Reading a nanobody interface with an FHA domain protein

The target is an FHA domain-containing protein from Cystobacterineae, and the sequence used here may be just one domain of it.

Target sequence: MLTLQIEDTRTGLVENRTLGDWLEHVSAGVSIGSAEDCTVRLVAQGIASHHARYYGLSNHRFLDVLDEDAEVHFLTQSVRRGVSKRVDYLPFTIGPYTLRFGEK

The binder is a nanobody (VHH) that starts as: QVQLQESGGGLVQAGGSLRLSCAASGSIPGIYITGWYRQAPGKQRELVAAIDSGGKPEYANSVKGRFTISRDNAANTVYLQMNSLKPEDTAVYYCNVLKAITEDEFYNYWGQGTQVTVSS

In silico complex, binder last:
Amino acid sequence: MLTLQIEDTRTGLVENRTLGDWLEHVSAGVSIGSAEDCTVRLVAQGIASHHARYYGLSNHRFLDVLDEDAEVHFLTQSVRRGVSKRVDYLPFTIGPYTLRFGEK
Amino acid sequence: QVQLQESGGGLVQAGGSLRLSCAASGSIPGIYITGWYRQAPGKQRELVAAIDSGGKPEYANSVKGRFTISRDNAANTVYLQMNSLKPEDTAVYYCNVLKAITEDEFYNYWGQGTQVTVSS
């Protein structure tokens, strides 16, 4: 079961979601962005229509940035399009939101 | 830089078999993961199978028991043996390689795709 915690860093409000069967979601990829067809829809300044994709391979979890101008903050690093970043279940930030995936 | 060439796609009747190959140009040093994805018209690209540098395979539930991923390190080639094919397996199949840059950063390479069509 794939889970997602979303914190709005502007307000401190935290949302917890259950995204269903993690094998299907992780294999197809979880899209994150402001577009209506994203699996995780987040709307704020600095969030692209299709901002990022979270997916799994070989017991690792990766984050790809999908938009050329989009940025994700992970630990002390800025992540941009061009690499796949192994984030596993550590938090990362898109715009004002901090996201943390998990499995149950 | 890594370049990927898929081969082995084609038309096959339901119940038949195909073997896809993905040849990578040059040596692939470091830790990497090789995978096969597929995309049917109007659907999202989905993972089918993956194999890590240690040879440990991983499969989507929809293909478990029918598909086998394997790796020939000497030939820099990854194979997908597809048995008991169903019309639902019809898709463009893409080879994917994640090549480590650092412990947590990877270059992501994709092939051009090969069509698999399963007729009833």

The site lies mostly on strands, where the target offers hydrophobic L57 and F62, polar Y55, D64 and S84, and positively charged K85 and R86. Numbering runs sequentially along each chain and follows no antibody scheme. All structures and outcomes here are computed, not measured in experiments. Each variant edits the best binder so far, called the parent.

The binder's E58, in CDR2, hydrogen-bonds to the backbone of target S58. Its F106, in CDR3, rests on target F62 and R86 and pairs backbones with S84. Suppose someone swaps in E58D and F106R. Would that be an upgrade for binding?

Prediction: No, a large downgrade, with no reliable bound pose. Arginine may be repelled by target R86, and the shorter aspartate may fall short of its partner, but the effects cannot be separated.

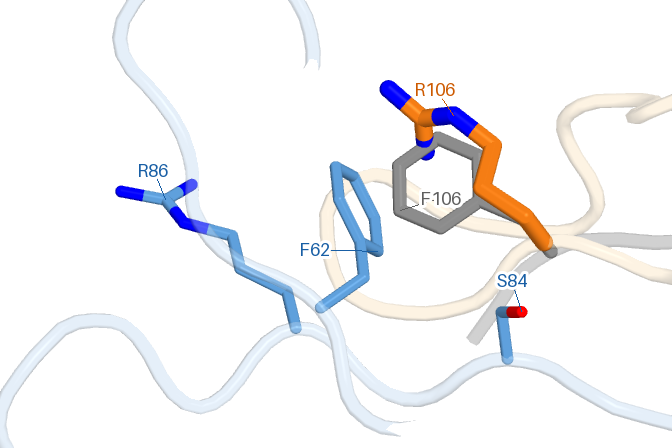
F106R beside target F62, S84 and R86, with the old side chain gray, the new one orange and target residues blue. Dashes in these pictures mark polar contacts in a single prediction; the description keeps to bonds found in a majority of the models.

L98, in the binder's CDR3, lies against target L57 and F62. Does L98F improve complementarity at the interface?

Prediction: No, modelled binding worsens sharply, and the nanobody finds no convincing position. Phenylalanine is also hydrophobic, so the likely trouble is fitting its broad, rigid ring.

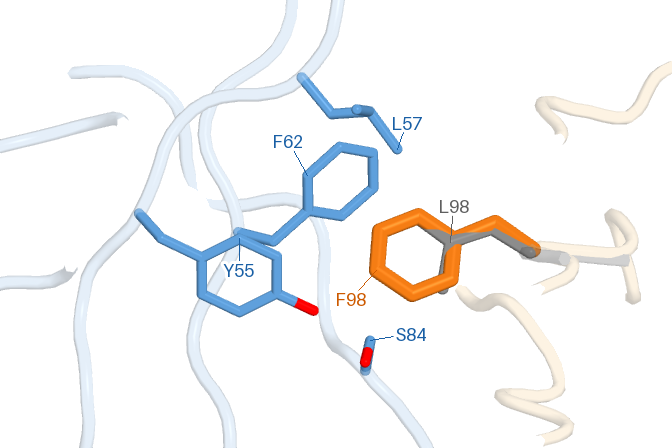
L98F beside target Y55, L57, F62 and S84.

F106D puts a small acid in place of the ring lying on target F62 and R86. What is the consequence for binding?

Prediction: Greatly reduced binding, without a dependable pose. Any attraction to target R86 apparently fails to make up for the lost aromatic surface.

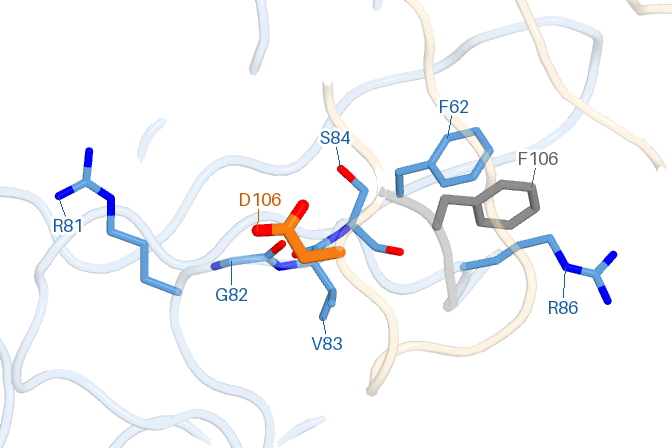
F106D laid onto the parent's pose, near target F62, S84 and R86.

The binder's Y107, also in CDR3, leans on target V83. If we introduce Y107T, should we expect the binder to improve?

Prediction: No, expect no meaningful change, so the parent stays. Threonine makes no lasting target contact. Binder I33 also loses target F62, binder L98 loses target L57, and binder N108 loses its hydrogen bond to target Y55. The ring at 107 seems dispensable here.

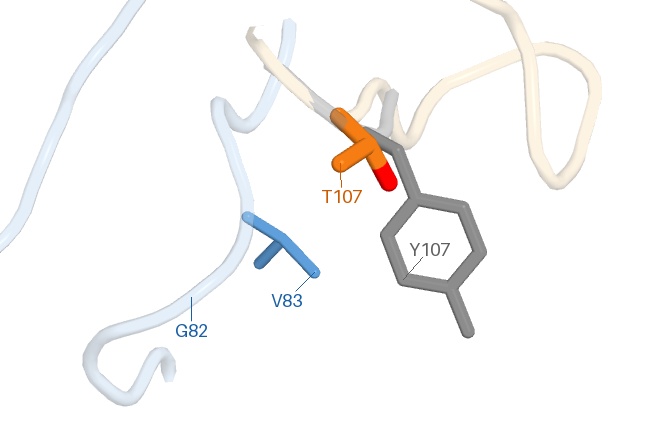
Y107T beside target G82 and V83.

The binder's I33, in CDR1, shares target L57 and F62 with its L98. Would swapping in I33V and L98S be an upgrade?

Prediction: No, a steep downgrade, and no trustworthy complex emerges. Small, polar serine probably leaves the hydrophobic patch poorly covered, though this pair isolates neither edit.

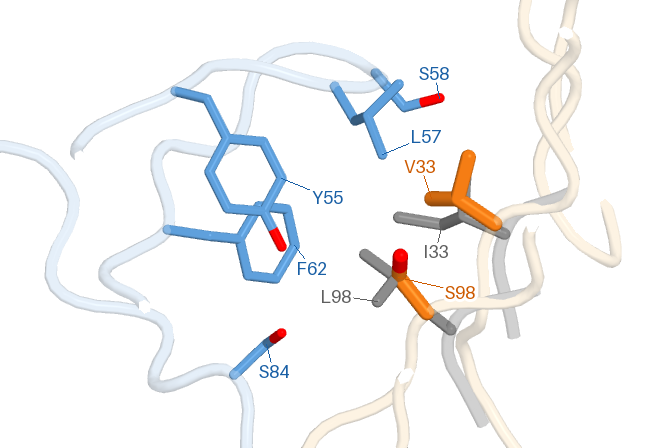
I33V and L98S laid onto the parent's pose, near target Y55, L57 and F62.

I33P places proline where isoleucine meets target L57 and F62. Does it improve the fit?

Prediction: No, computed binding is far worse, with no settled pose. Proline restricts the backbone and lacks an amide hydrogen, so it may distort this end of CDR1.

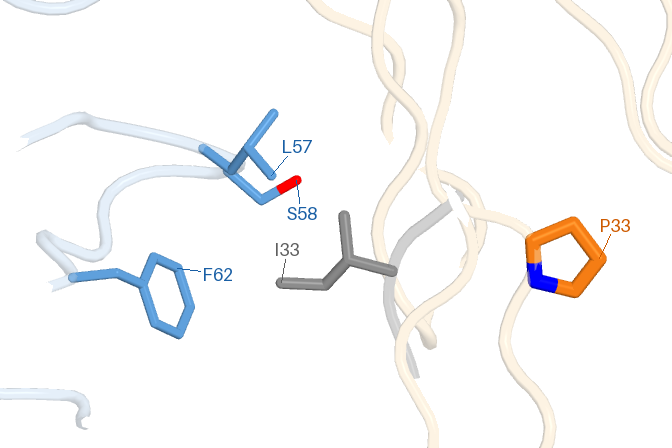
I33P laid onto the parent's pose, near target L57, S58 and F62.

L98I reshapes the side chain touching target L57 and F62, while I101V trims a CDR3 residue that only grazes target V83. How does binding respond?

Prediction: Much reduced binding, and the placement becomes uncertain. Isoleucine branches closer to the backbone than leucine, which may spoil the fit, although I101V could contribute.

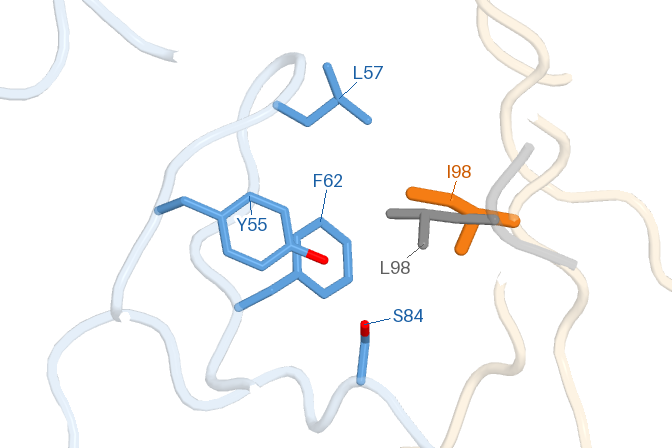
L98I beside target Y55, L57, F62 and S84.

N108, in the binder's CDR3, hydrogen-bonds to target Y55, D64 and S84. If we introduce N108H, should we expect improvement?

Prediction: Yes, improvement is expected, and this variant becomes the parent. Histidine keeps only the bond to target Y55, and binder I33 loses touch with target F62. The contacts do not explain the gain.

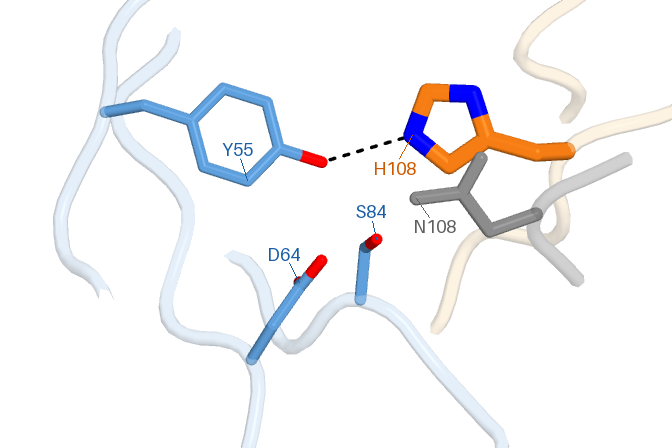
N108H beside target Y55, D64 and S84.

The binder's E103, in CDR3, makes a backbone hydrogen bond to target R86, and its F106 covers target F62 and R86. Suppose someone swaps in E103Q and F106L. Is that an upgrade?

Prediction: No, a major downgrade, leaving no credible pose. Leucine may be a poor substitute for a flat ring, and removing an acid near target R86 may also cost something.

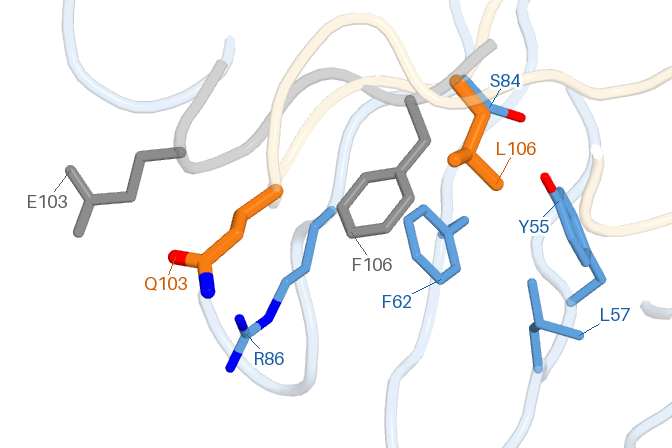
F106L and E103Q near target F62, S84 and R86.

The binder's L98 now touches target F62. Its E105, in CDR3, lies against target V83 and K85, forming a salt bridge with the latter. Do L98K and E105Y improve complementarity?

Prediction: No, modelled binding worsens greatly, with no clear docking position. Putting a charge on a hydrophobic patch and giving up a salt bridge are both plausible causes.

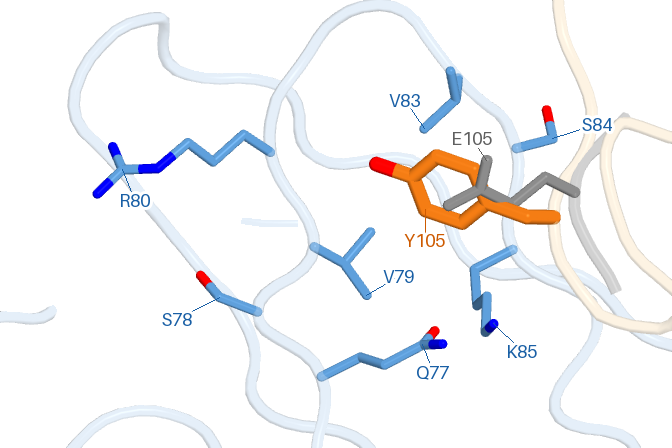
E105Y near target R80, V83 and K85.

D104I replaces a CDR3 acid that forms a salt bridge with target K85 and pairs backbones with R86. F106Q removes the ring over target F62 and R86. What follows for binding?

Prediction: Strongly reduced binding, and the complex cannot be placed reliably. The lost charge pairing, the lost aromatic packing or both could be responsible.

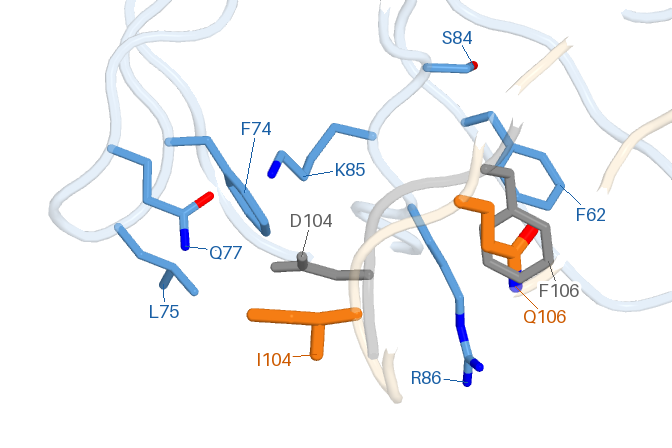
F106Q and D104I near target F62, K85 and R86.

In this parent, the binder's I33 sits against target L57 and S58. Should we expect I33Q to improve it?

Prediction: No, expect a large decline. Glutamine still touches target L57, while binder Y32 gains contact with target H60 and binder H108 bonds to target S84. However, the binder's framework L47 leaves target L57, and its E103 loses the backbone bond to target R86. A longer, polar side chain may shift how the nanobody sits.

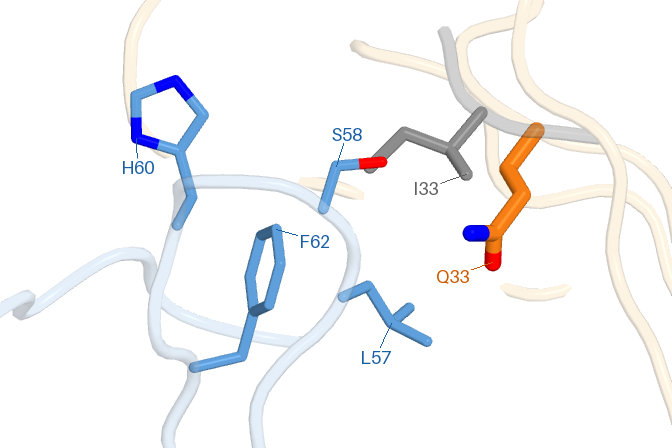
I33Q beside target L57, S58, H60 and F62.

The binder's G30, in CDR1, has no regular partner on the target, while its F106 lies on target F62 and R86. Would G30N with F106Y be an upgrade?

Prediction: Yes, an upgrade, and both edits pass into the parent. N30 still has no steady partner. Y106 keeps the old contacts and adds packing against target S84. Binder Y32 now touches target S58 and hydrogen-bonds to the backbones of target L57 and N59. Tyrosine plausibly suits this spot by keeping the ring and adding a polar tip, but N30 could help by shaping CDR1.

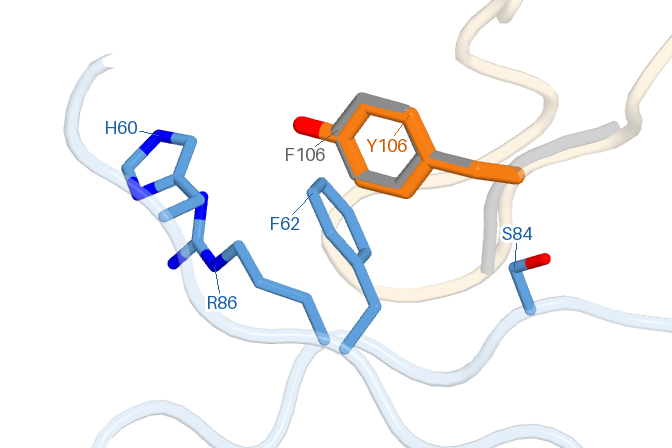
F106Y beside target H60, F62, S84 and R86.

Within the binder's CDR1, I28 makes no persistent contact and I33 touches target L57. Do I28T and I33V improve the interface?

Prediction: Yes, computed binding improves, and both are carried forward. V33 still meets target L57 and T28 has no stable partner, so the contacts leave the gain unexplained. Valine's acceptability here suggests that L98S was the larger problem in the earlier pairing, though the parent differs.

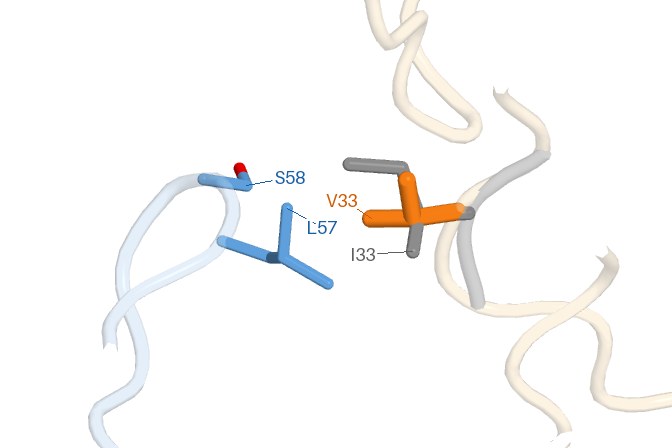
I33V beside target L57 and S58.

Y59I alters a CDR2 residue that just brushes target V26, and Y107D replaces a ring now resting on target G82. What is the binding consequence?

Prediction: Reduced binding. I59 makes no consistent contact, and D107 only skims target G82 and V83. Binder E105 gains a salt bridge to target R80, but binder Y32 loses its bond to target L57. Target S27 loses both its packing with binder E46 and its backbone pairing with binder L47. Since Y107T was tolerated, the new charge or the edit at 59 seems a likelier cause than losing the ring at 107.

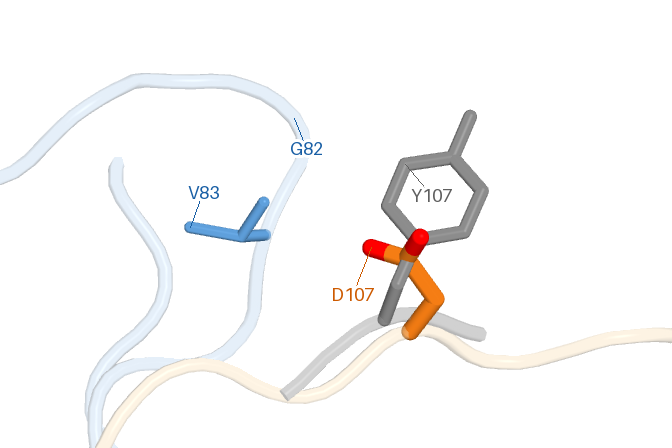
Y107D beside target G82 and V83.

The binder's Y106 lies on target F62 and R86, and its Y107 on target G82. If we introduce Y106L and Y107F, should the binder improve?

Prediction: No, expect a severe decline, with no well-defined pose. Y107F removes only a hydroxyl, so suspicion falls on losing the ring at 106, though that edit is not isolated.

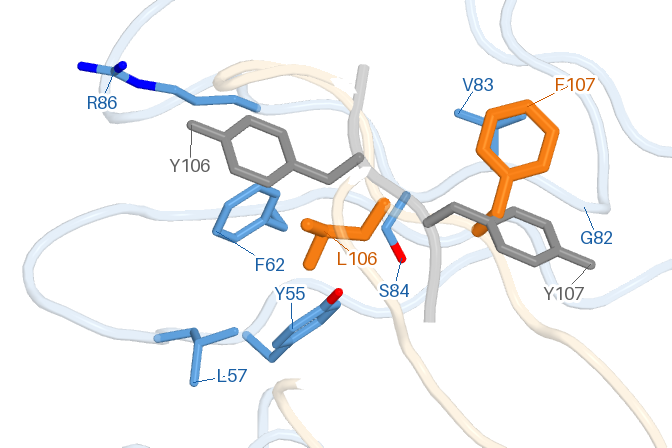
Y106L and Y107F near target F62, G82, V83 and R86.

Y106F and H108N restore the starting residues where tyrosine covers target F62 and R86 and histidine bonds to target Y55. Would that swap be an upgrade?

Prediction: No, a large downgrade. F106 keeps target F62 and the backbone pairing with S84 but loses R86, while N108 bonds to target Y55 and S84. Binder L98 and Y107 regain target L57 and V83 respectively, yet binder Y32 loses its hold on target L57, S58 and N59. This suggests that Y106, H108 or both help seat CDR1.

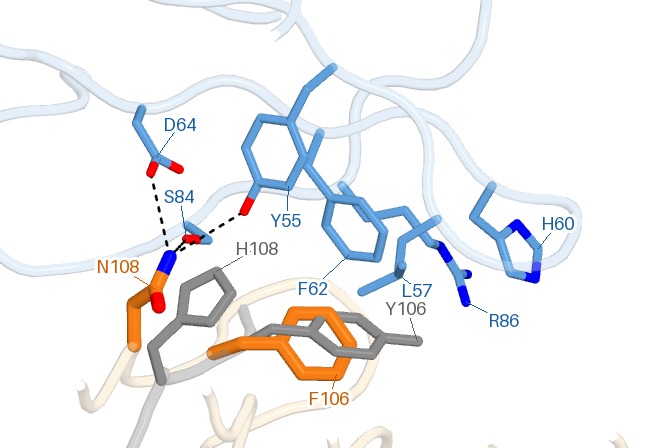
Y106F and H108N near target Y55, F62, S84 and R86.

The best design overall carries I28T, G30N, I33V, F106Y and N108H. It is predicted to bind far better than the start, with a confidently modelled interface.

Final sequence: QVQLQESGGGLVQAGGSLRLSCAASGSTPNIYVTGWYRQAPGKQRELVAAIDSGGKPEYANSVKGRFTISRDNAANTVYLQMNSLKPEDTAVYYCNVLKAITEDEYYHYWGQGTQVTVSS

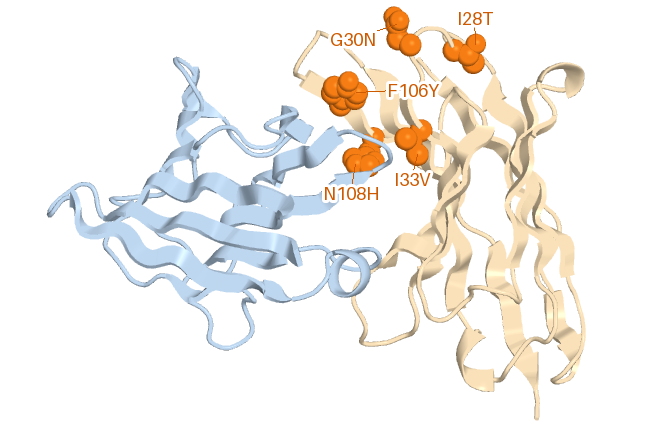
The final complex, with the target pale blue, the binder pale orange and side chains that differ from the start as orange spheres.

The predictions favor a binder that covers target L57 and F62 with closely fitted side chains: valine or isoleucine at 33, leucine at 98, and an aromatic ring at 106, where tyrosine also reaches target R86. Histidine is preferred to asparagine at binder position 108, facing target Y55.

Around this core, the best model keeps binder D104 and E105 in salt bridges with target K85, and pairs the CDR3 backbone with target S84 and R86. Binder Y32 bonds to the backbone of target L57, N59 and H60, binder D52 and E58 bond to target S58, and framework E46 and L47 meet target S27.

The predictions argue against proline or glutamine at binder position 33, against bulkier, differently branched or polar residues at 98, and against losing the ring at 106. Removing the CDR3 acids looks risky, though it is only tested alongside other edits. Position 107 tolerates threonine, while aspartate there deserves caution.